# Designing an antibody against neudesin

Our target is the cytochrome b5 heme-binding domain of human neudesin: VRLFTEEELARYGGEEEDQPIYLAVKGVVFDVTSGKEFYGRGAPYNALTGKDSTRGVAKMSLDPADLTHDTTGLTAKELEALDEVF

We start from this antibody Fv, numbered sequentially along each chain: VH: QVQLVQSGAEVKKPGASVKVSCKASGYTSTGPYMNWVRQAPGQGLEWMGDIHLKSGSTQYDKKFQGRVTMTRDTSISTAYMELSRLRSDDTAVYYCARLLYNLETDLWADVWGQGTTVTVSS VL: DIQMTQSPSFLSASVGDRVTITCRASQGIEKRLAWYQQKPEKAPKRLIYAANLLDSGVPSRFSGSGSGTEFTLTISSLQPEDFATYYCQQDYDDIWTFGQGTKLEIK

The predicted pose of the binder on its target:
């Protein structure tokens, strides 16, 4: 298991074509490079990459305030959405 | 890709029950809920309720509380909606629908069944 | 209970026109709003979710905006295949509530 600091993870936000694309959900880092049509530079879900985007994934949100690991106030259905990712 | 395939059209008399099935096929993702929506002729979309596919827990719109039962059989990837004590205004197309969550493809995909026409006539 | 009101209920427009359909929620729903397109005898197809996120494969002439209580669906240059009924849908309170629909006819 490779551990990423926030700074290290931020390097894999799809800005560089020759780098893998990572995002974290509930502290687990996923390699989403094969999904670059969704996660790559300029792609619809790029905002989720390079960070722990737990809240955004659960809420179906790309709002800046939701691009965080914080699960405070998530509903049961939003928390269930996180479990489906694994 | 996931497809939802529903059972065929039904003709029922007032007072009867109908049970519509919705089978998931293709390479499955596990989305947590199946929703049921109906549409009477010439009218809008009406949510009936949902079922949590793993636990079987249900939530029904109050309009249908007491007449609708949603179940599932996970061994055959099929959900069911049963509506009892049918009346003529239950004539509608009934849809199943679910959200999918998959980081490797379209993260928040939406899938609907083809619809099942239920006609209630005396 | 959250109510969703669409306007207009009926709209007639020509190919190439810019069309706007609005949806109002009876209380704030943040961005928990989707837009569906439904053609005769077909299941609804989601076009937009989270107020402004375009579904995969949906033409870029479709766009959504809004937050809170007021939302719009815009078709920037209407095409013949856009003849359909459009519904907004909220899920803020963990149930689904649809607007009454907007029927779009193309001249």
């Amino acid at each position: 298991v490779r551990l990423f600091t926030e700074e290290e993870l931020a390097r894999y936000g799809g800005e560089e074509e020759d780098q893998p694309i990572y995002l974290a959900v509930k502290g687990v880092v996923f390699d989403v490079t094969s999904g670059k049509e969704f996660y790559g530079r300029g792609a619809p879900y790029n905002a989720l990459t390079g960070k722990d985007s737990t809240r955004g994934v659960a809420k179906m949100s790309l709002d800046p305030a939701d691009l965080t690991h914080d699960t405070t106030g998530l509903t049961a259905k939003e928390l269930e959405a996180l479990d489906e990712v694994f | 890709q996931v497809q939802l395939v529903q059972s065929g059209a039904e003709v029922k008399k007032p007072g009867a029950s109908v049970k519509v099935s919705c089978k998931a096929s293709g390479y499955t993702s596990t989305g947590p809920y199946m929703n049921w929506v109906r549409q009477a002729p010439g009218q809008g979309l009406e949510w009936m309720g949902d079922i949590h596919l793993k636990s079987g827990s249900t939530q029904y719109d109050k309009k249908f509380q007491g007449r609708v039962t949603m179940t599932r059989d996970t061994s055959i990837s099929t959900a069911y909606m049963e509506l009892s004590r049918l009346r003529s205004d239950d004539t509608a197309v009934y849809y199943c629908a679910r959200l999918l969550y998959n980081l490797e493809t379209d993260l928040w995909a939406d899938v609907w069944g083809q619809g099942t026409t239920v006609t209630v006539s005396s | 209970d959250i109510q969703m009101t669409q306007s207009p209920s009926f709209l007639s427009a020509s190919v190439g026109d810019r069309v706007t359909i609005t949806c109002r929620a009876s209380q704030g729903i943040e961005k928990r709003l989707a837009w569906y397109q439904q053609k005769p005898e077909k299941a609804p197809k989601r076009l937009i979710y989270a107020a402004n996120l375009l579904d995969s494969g949906v033409p870029s002439r479709f766009s959504g905006s809004g937050s809170g209580t007021e939302f719009t669906l815009t078709i920037s240059s209407l095409q013949p295949e856009d003849f359909a009924t459009y519904y907004c849908q909220q899920d803020y309170d963990d149930i689904w509530t649809f607007g009454q629909g907007t029927k779009l006819e193309i001249k």

Every structure here is computed, and every verdict on binding is drawn from those models rather than from measurement.

## H:Y101F

We begin by removing the hydroxyl from H:Tyr101, which lies in CDR-H3 against Ala81 and Glu84. (H: and L: mark the antibody's heavy and light chains; target residues have no prefix.) The design is predicted to bind slightly better and becomes the current lead. Phenylalanine keeps Ala81 and trades Glu84 for Met60, a plausible partner for a nonpolar ring.

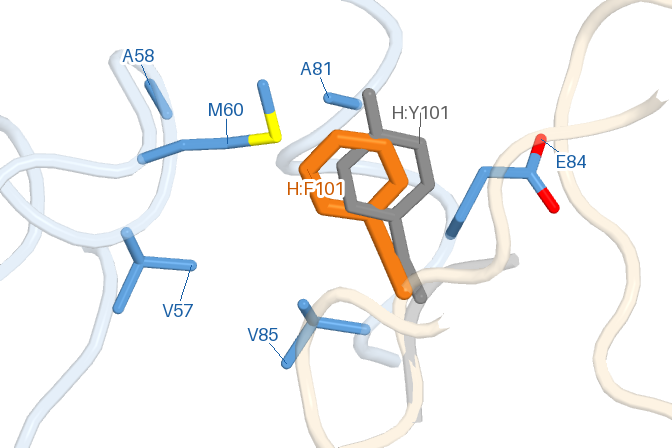
H:Y101F, with the old side chain gray, the new one orange, and target residues including Met60, Ala81 and Glu84 blue. Dashes in these pictures mark polar contacts in a single prediction; only those that persist from model to model count as bonds in the text.

## H:Y33W

In CDR-H1, H:Tyr33 touches Lys77 and hydrogen-bonds to Glu80. With tryptophan there, predicted binding is about the same, so we keep the lead. The larger ring touches only Lys77, but H:His52 picks up a hydrogen bond to Glu80, which may compensate.

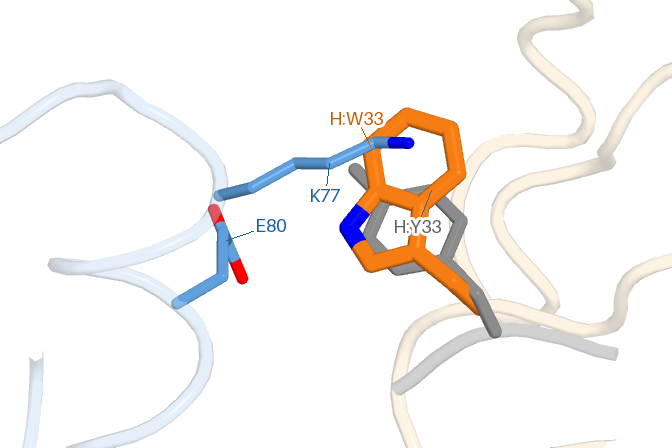
H:Y33W beside Lys77 and Glu80.

## H:K54R

Next, arginine replaces H:Lys54, which forms a salt bridge from CDR-H2 to Glu84. The prediction hardly moves, and lysine stays. Arginine makes the same bridge, so either positive group seems to serve.

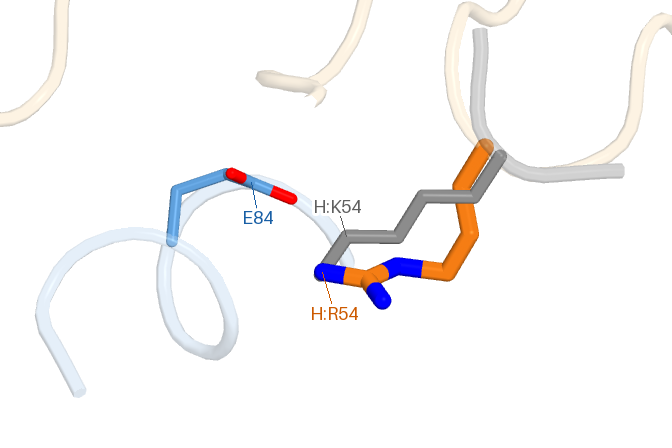
H:K54R with Glu84.

## H:L103V

H:Leu103 sits among the hydrophobic Leu23, Phe30 and Val85, its backbone hydrogen-bonded to Tyr39. We shorten it to valine, and the design is predicted to bind worse. All those partners remain, so they alone don't explain it. Valine may fill the space less snugly, and nearby H:Phe101 also loses Met60.

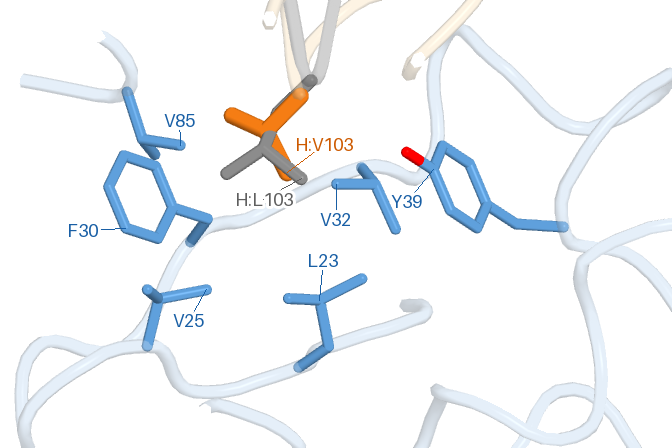
H:L103V among Leu23, Phe30, Tyr39 and Val85.

## H:Y33R

We return to H:Tyr33, against Lys77 and Glu80, and try arginine. This design is predicted to bind better and takes over as the current lead. The hydrogen bond to Glu80 becomes a salt bridge, and H:His52 settles against the same glutamate. Charge pairing, which neither tyrosine nor tryptophan offers, is the likely gain.

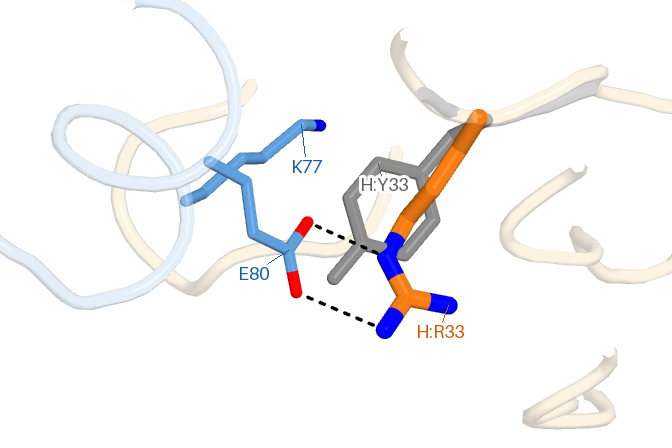
H:Y33R beside Lys77 and Glu80.

## H:H52R

What if H:His52, now resting on Glu80, also becomes arginine? Predicted binding stays level, and the lead is unchanged. The new arginine does form a salt bridge to Glu80, but H:Arg33 already pairs with that charge, so another partner may add little.

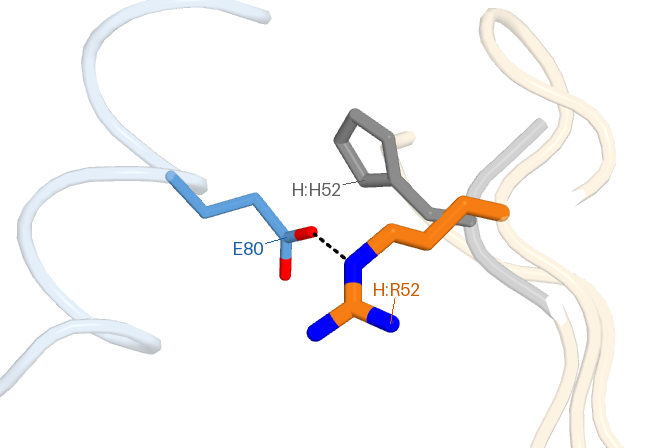
H:H52R with Glu80.

## H:F101L

Now we put leucine in place of H:Phe101, which touches Met60 and Ala81. The result is predicted to bind worse. Leucine reaches Val57, Ala81, Glu84 and Val85, and its backbone hydrogen-bonds to Glu84, but it lets go of Met60. A flat ring that can reach the methionine may matter more than having extra neighbors.

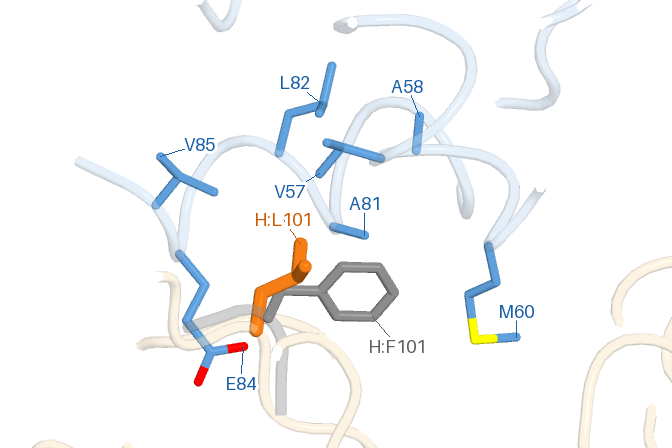
H:F101L amid Val57, Met60, Ala81, Glu84 and Val85.

## H:F101Y

We give that same ring against Met60 and Ala81 its hydroxyl back, this time with H:Arg33 present. The design is predicted to bind about as well as the lead, which keeps phenylalanine. Here tyrosine touches Met60 along with Ala81 and Glu84, suggesting that the ring's placement matters more than the hydroxyl.

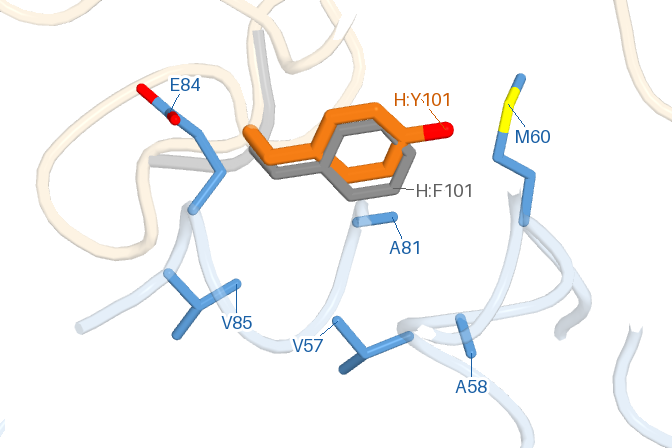
H:F101Y near Met60, Ala81 and Glu84.

## H:P32R

H:Pro32 leans on Glu84 from CDR-H1, and we make it arginine. Binding is predicted to be worse. Yet arginine forms a salt bridge with Asp83, hydrogen-bonds to the backbones of Glu80 and Asp83, and still touches Glu84. These contacts don't account for the loss; perhaps the loop depends on proline's rigidity.

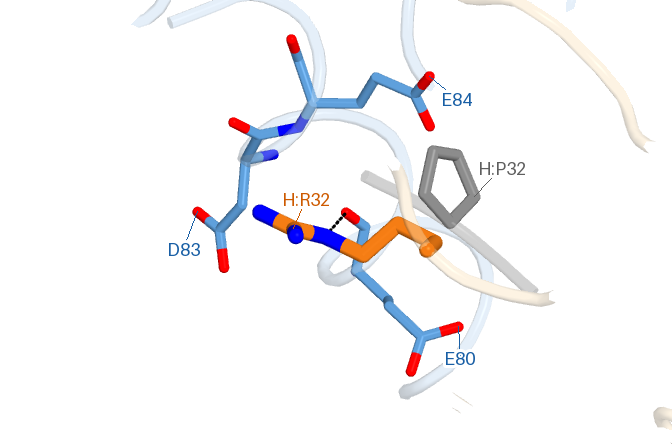
H:P32R alongside Glu80, Asp83 and Glu84.

## H:D106I

Back in CDR-H3, H:Asp106 touches Phe38 and hydrogen-bonds to Tyr45. Changing it to isoleucine gives a design predicted to bind worse. The Phe38 contact survives, but a hydrocarbon side chain cannot make the hydrogen bond. That is probably the cost, even though the backbone of H:Leu107 now bonds to Tyr45.

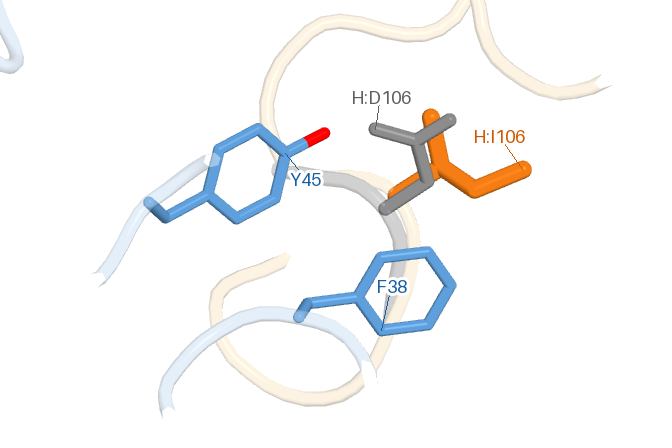
H:D106I with Phe38 and Tyr45.

## H:W108Y

H:Trp108 spreads across Tyr45, Leu48, Val57, Met60, Ser61 and Leu62, and hydrogen-bonds to the Val57 backbone. With tyrosine in its place, the antibody is predicted to bind worse. The hydrogen bond persists, but Leu48, Ser61 and Leu62 drop out of reach. A smaller ring with a polar tip may suit this largely hydrophobic patch poorly.

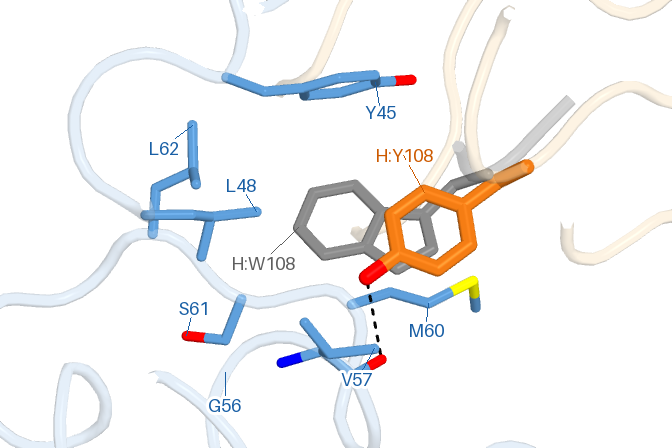
H:W108Y against Tyr45, Leu48, Val57, Met60 and Leu62.

## H:W108F

On the same patch, we replace H:Trp108 with phenylalanine. This one is predicted to bind better, and we carry it forward as the current lead. The ring contacts Tyr45, Leu48, Val57 and Met60, and the residue's backbone hydrogen-bonds to Tyr45. Ser61, Leu62 and the bond to Val57 therefore look dispensable. Unlike tyrosine, phenylalanine keeps Leu48 and has no polar group to bury, which may explain the difference.

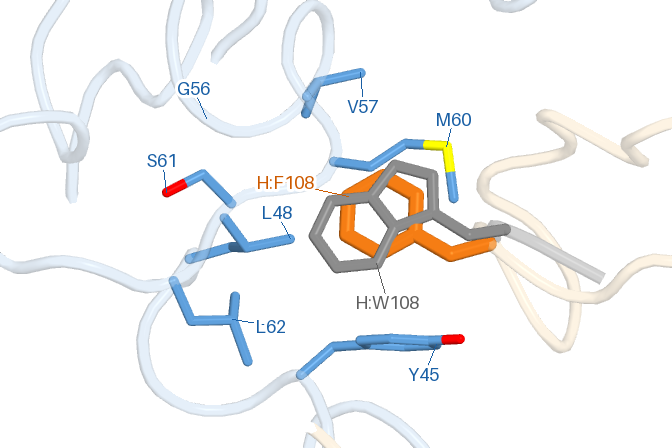
H:W108F against Tyr45, Leu48, Val57 and Met60.

## H:H52N

H:His52 still rests on Glu80, and now we try asparagine. The design is predicted to bind slightly worse. Asparagine hydrogen-bonds to Glu80, while the H:Gly31 backbone loses its bond to Glu84. The new bond may not quite repay that loss and the missing histidine packing.

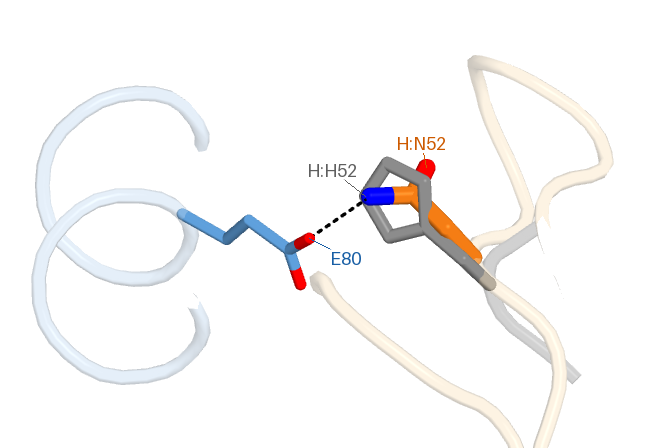
H:H52N with Glu80.

## H:F108H

Next comes histidine for H:Phe108, which lies against Tyr45, Leu48, Val57 and Met60. It is predicted to bind far worse. The modelled complex is too uncertain for us to read contacts from it, though a polar ring would plausibly fare badly among such hydrophobic neighbors.

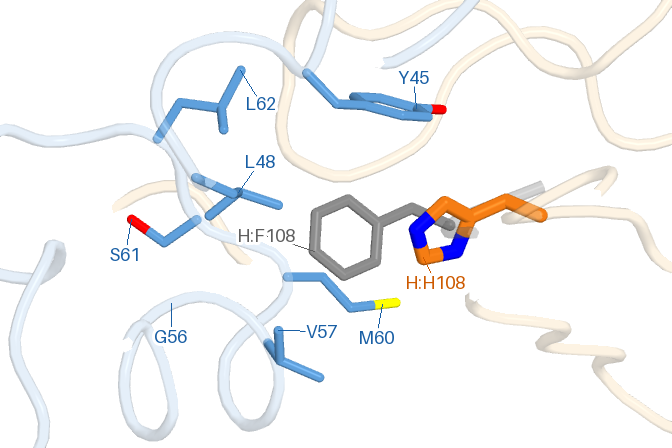
H:F108H shown with Tyr45, Leu48, Val57 and Met60.

## H:F101I

In the current lead, H:Phe101 touches Met60, Ala81 and Glu84. We substitute isoleucine, and predicted binding is far worse. Like leucine, it loses Met60, again pointing to a preference for a ring. Elsewhere, H:Leu103 slips off Leu23 and H:Asp50 loses its salt bridge to Lys77, which may deepen the loss.

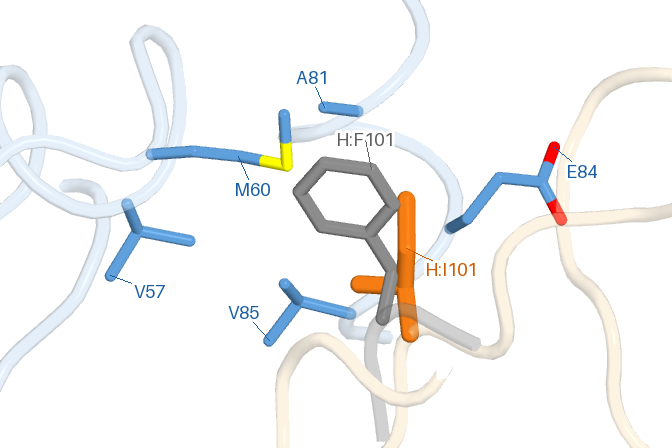
H:F101I near Met60, Ala81 and Glu84.

## H:L99M

H:Leu99 also touches Met60, and we exchange it for methionine. The mutant is predicted to bind worse. It retains Met60, and H:Glu104 gains a hydrogen bond to Ser34, so the contacts offer no explanation. Methionine's greater flexibility is one possible cost.

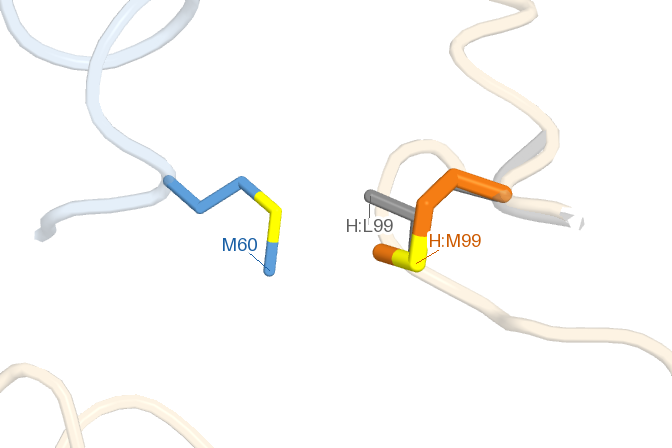
H:L99M beside Met60.

## H:D50E

We lengthen H:Asp50, the CDR-H2 salt-bridge partner of Lys77, to glutamate. There is essentially no change in predicted binding, and aspartate stays. The bridge holds, so either length of acid appears to work.

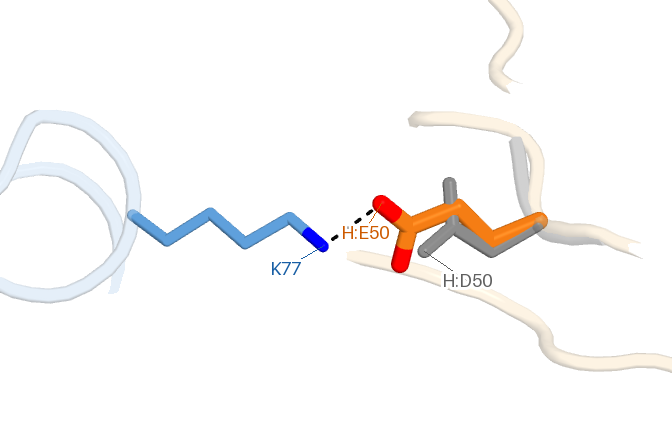
H:D50E with Lys77.

## The resulting antibody

The best design combines H:Y33R, H:Y101F and H:W108F, and is predicted to bind far better than our starting antibody, with a confidently modelled interface.

Here is its sequence: VH: QVQLVQSGAEVKKPGASVKVSCKASGYTSTGPRMNWVRQAPGQGLEWMGDIHLKSGSTQYDKKFQGRVTMTRDTSISTAYMELSRLRSDDTAVYYCARLLFNLETDLFADVWGQGTTVTVSS VL: DIQMTQSPSFLSASVGDRVTITCRASQGIEKRLAWYQQKPEKAPKRLIYAANLLDSGVPSRFSGSGSGTEFTLTISSLQPEDFATYYCQQDYDDIWTFGQGTKLEIK

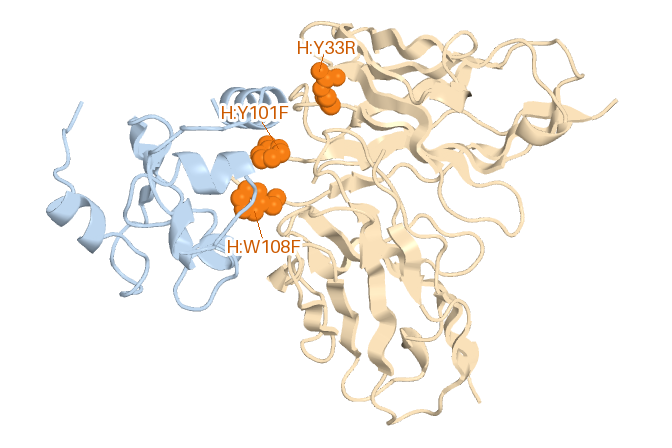
The whole final complex, with neudesin pale blue, the antibody pale orange and the mutated side chains as orange spheres.

## What neudesin wants from a binder

The predictions favor a hydrophobic core supplied by CDR-H3. Phenylalanine does best of the rings tried at H:108, facing Tyr45, Leu48, Val57 and Met60. At H:101 they favor an aromatic ring that reaches Met60, with little to choose between phenylalanine and tyrosine. Leucine is preferred at H:99, against Met60, and at H:103, among Leu23, Phe30 and Val85, while H:Asp106 gives Tyr45 a polar partner.

Around that core, the models favor matching the charges on the target's helix: arginine at H:33 for Glu80, and either acid at H:50 for Lys77. The light chain pairs L:Lys31 with Asp63 and L:Arg32 with Glu78, though no mutation tests those positions.

The predictions argue against tyrosine or histidine at H:108, branched aliphatic side chains at H:101, shortening H:Leu103 and putting isoleucine at H:106. Nor do they reward every added salt bridge: arginine brings no gain at H:52 and is predicted to weaken binding when it replaces H:Pro32.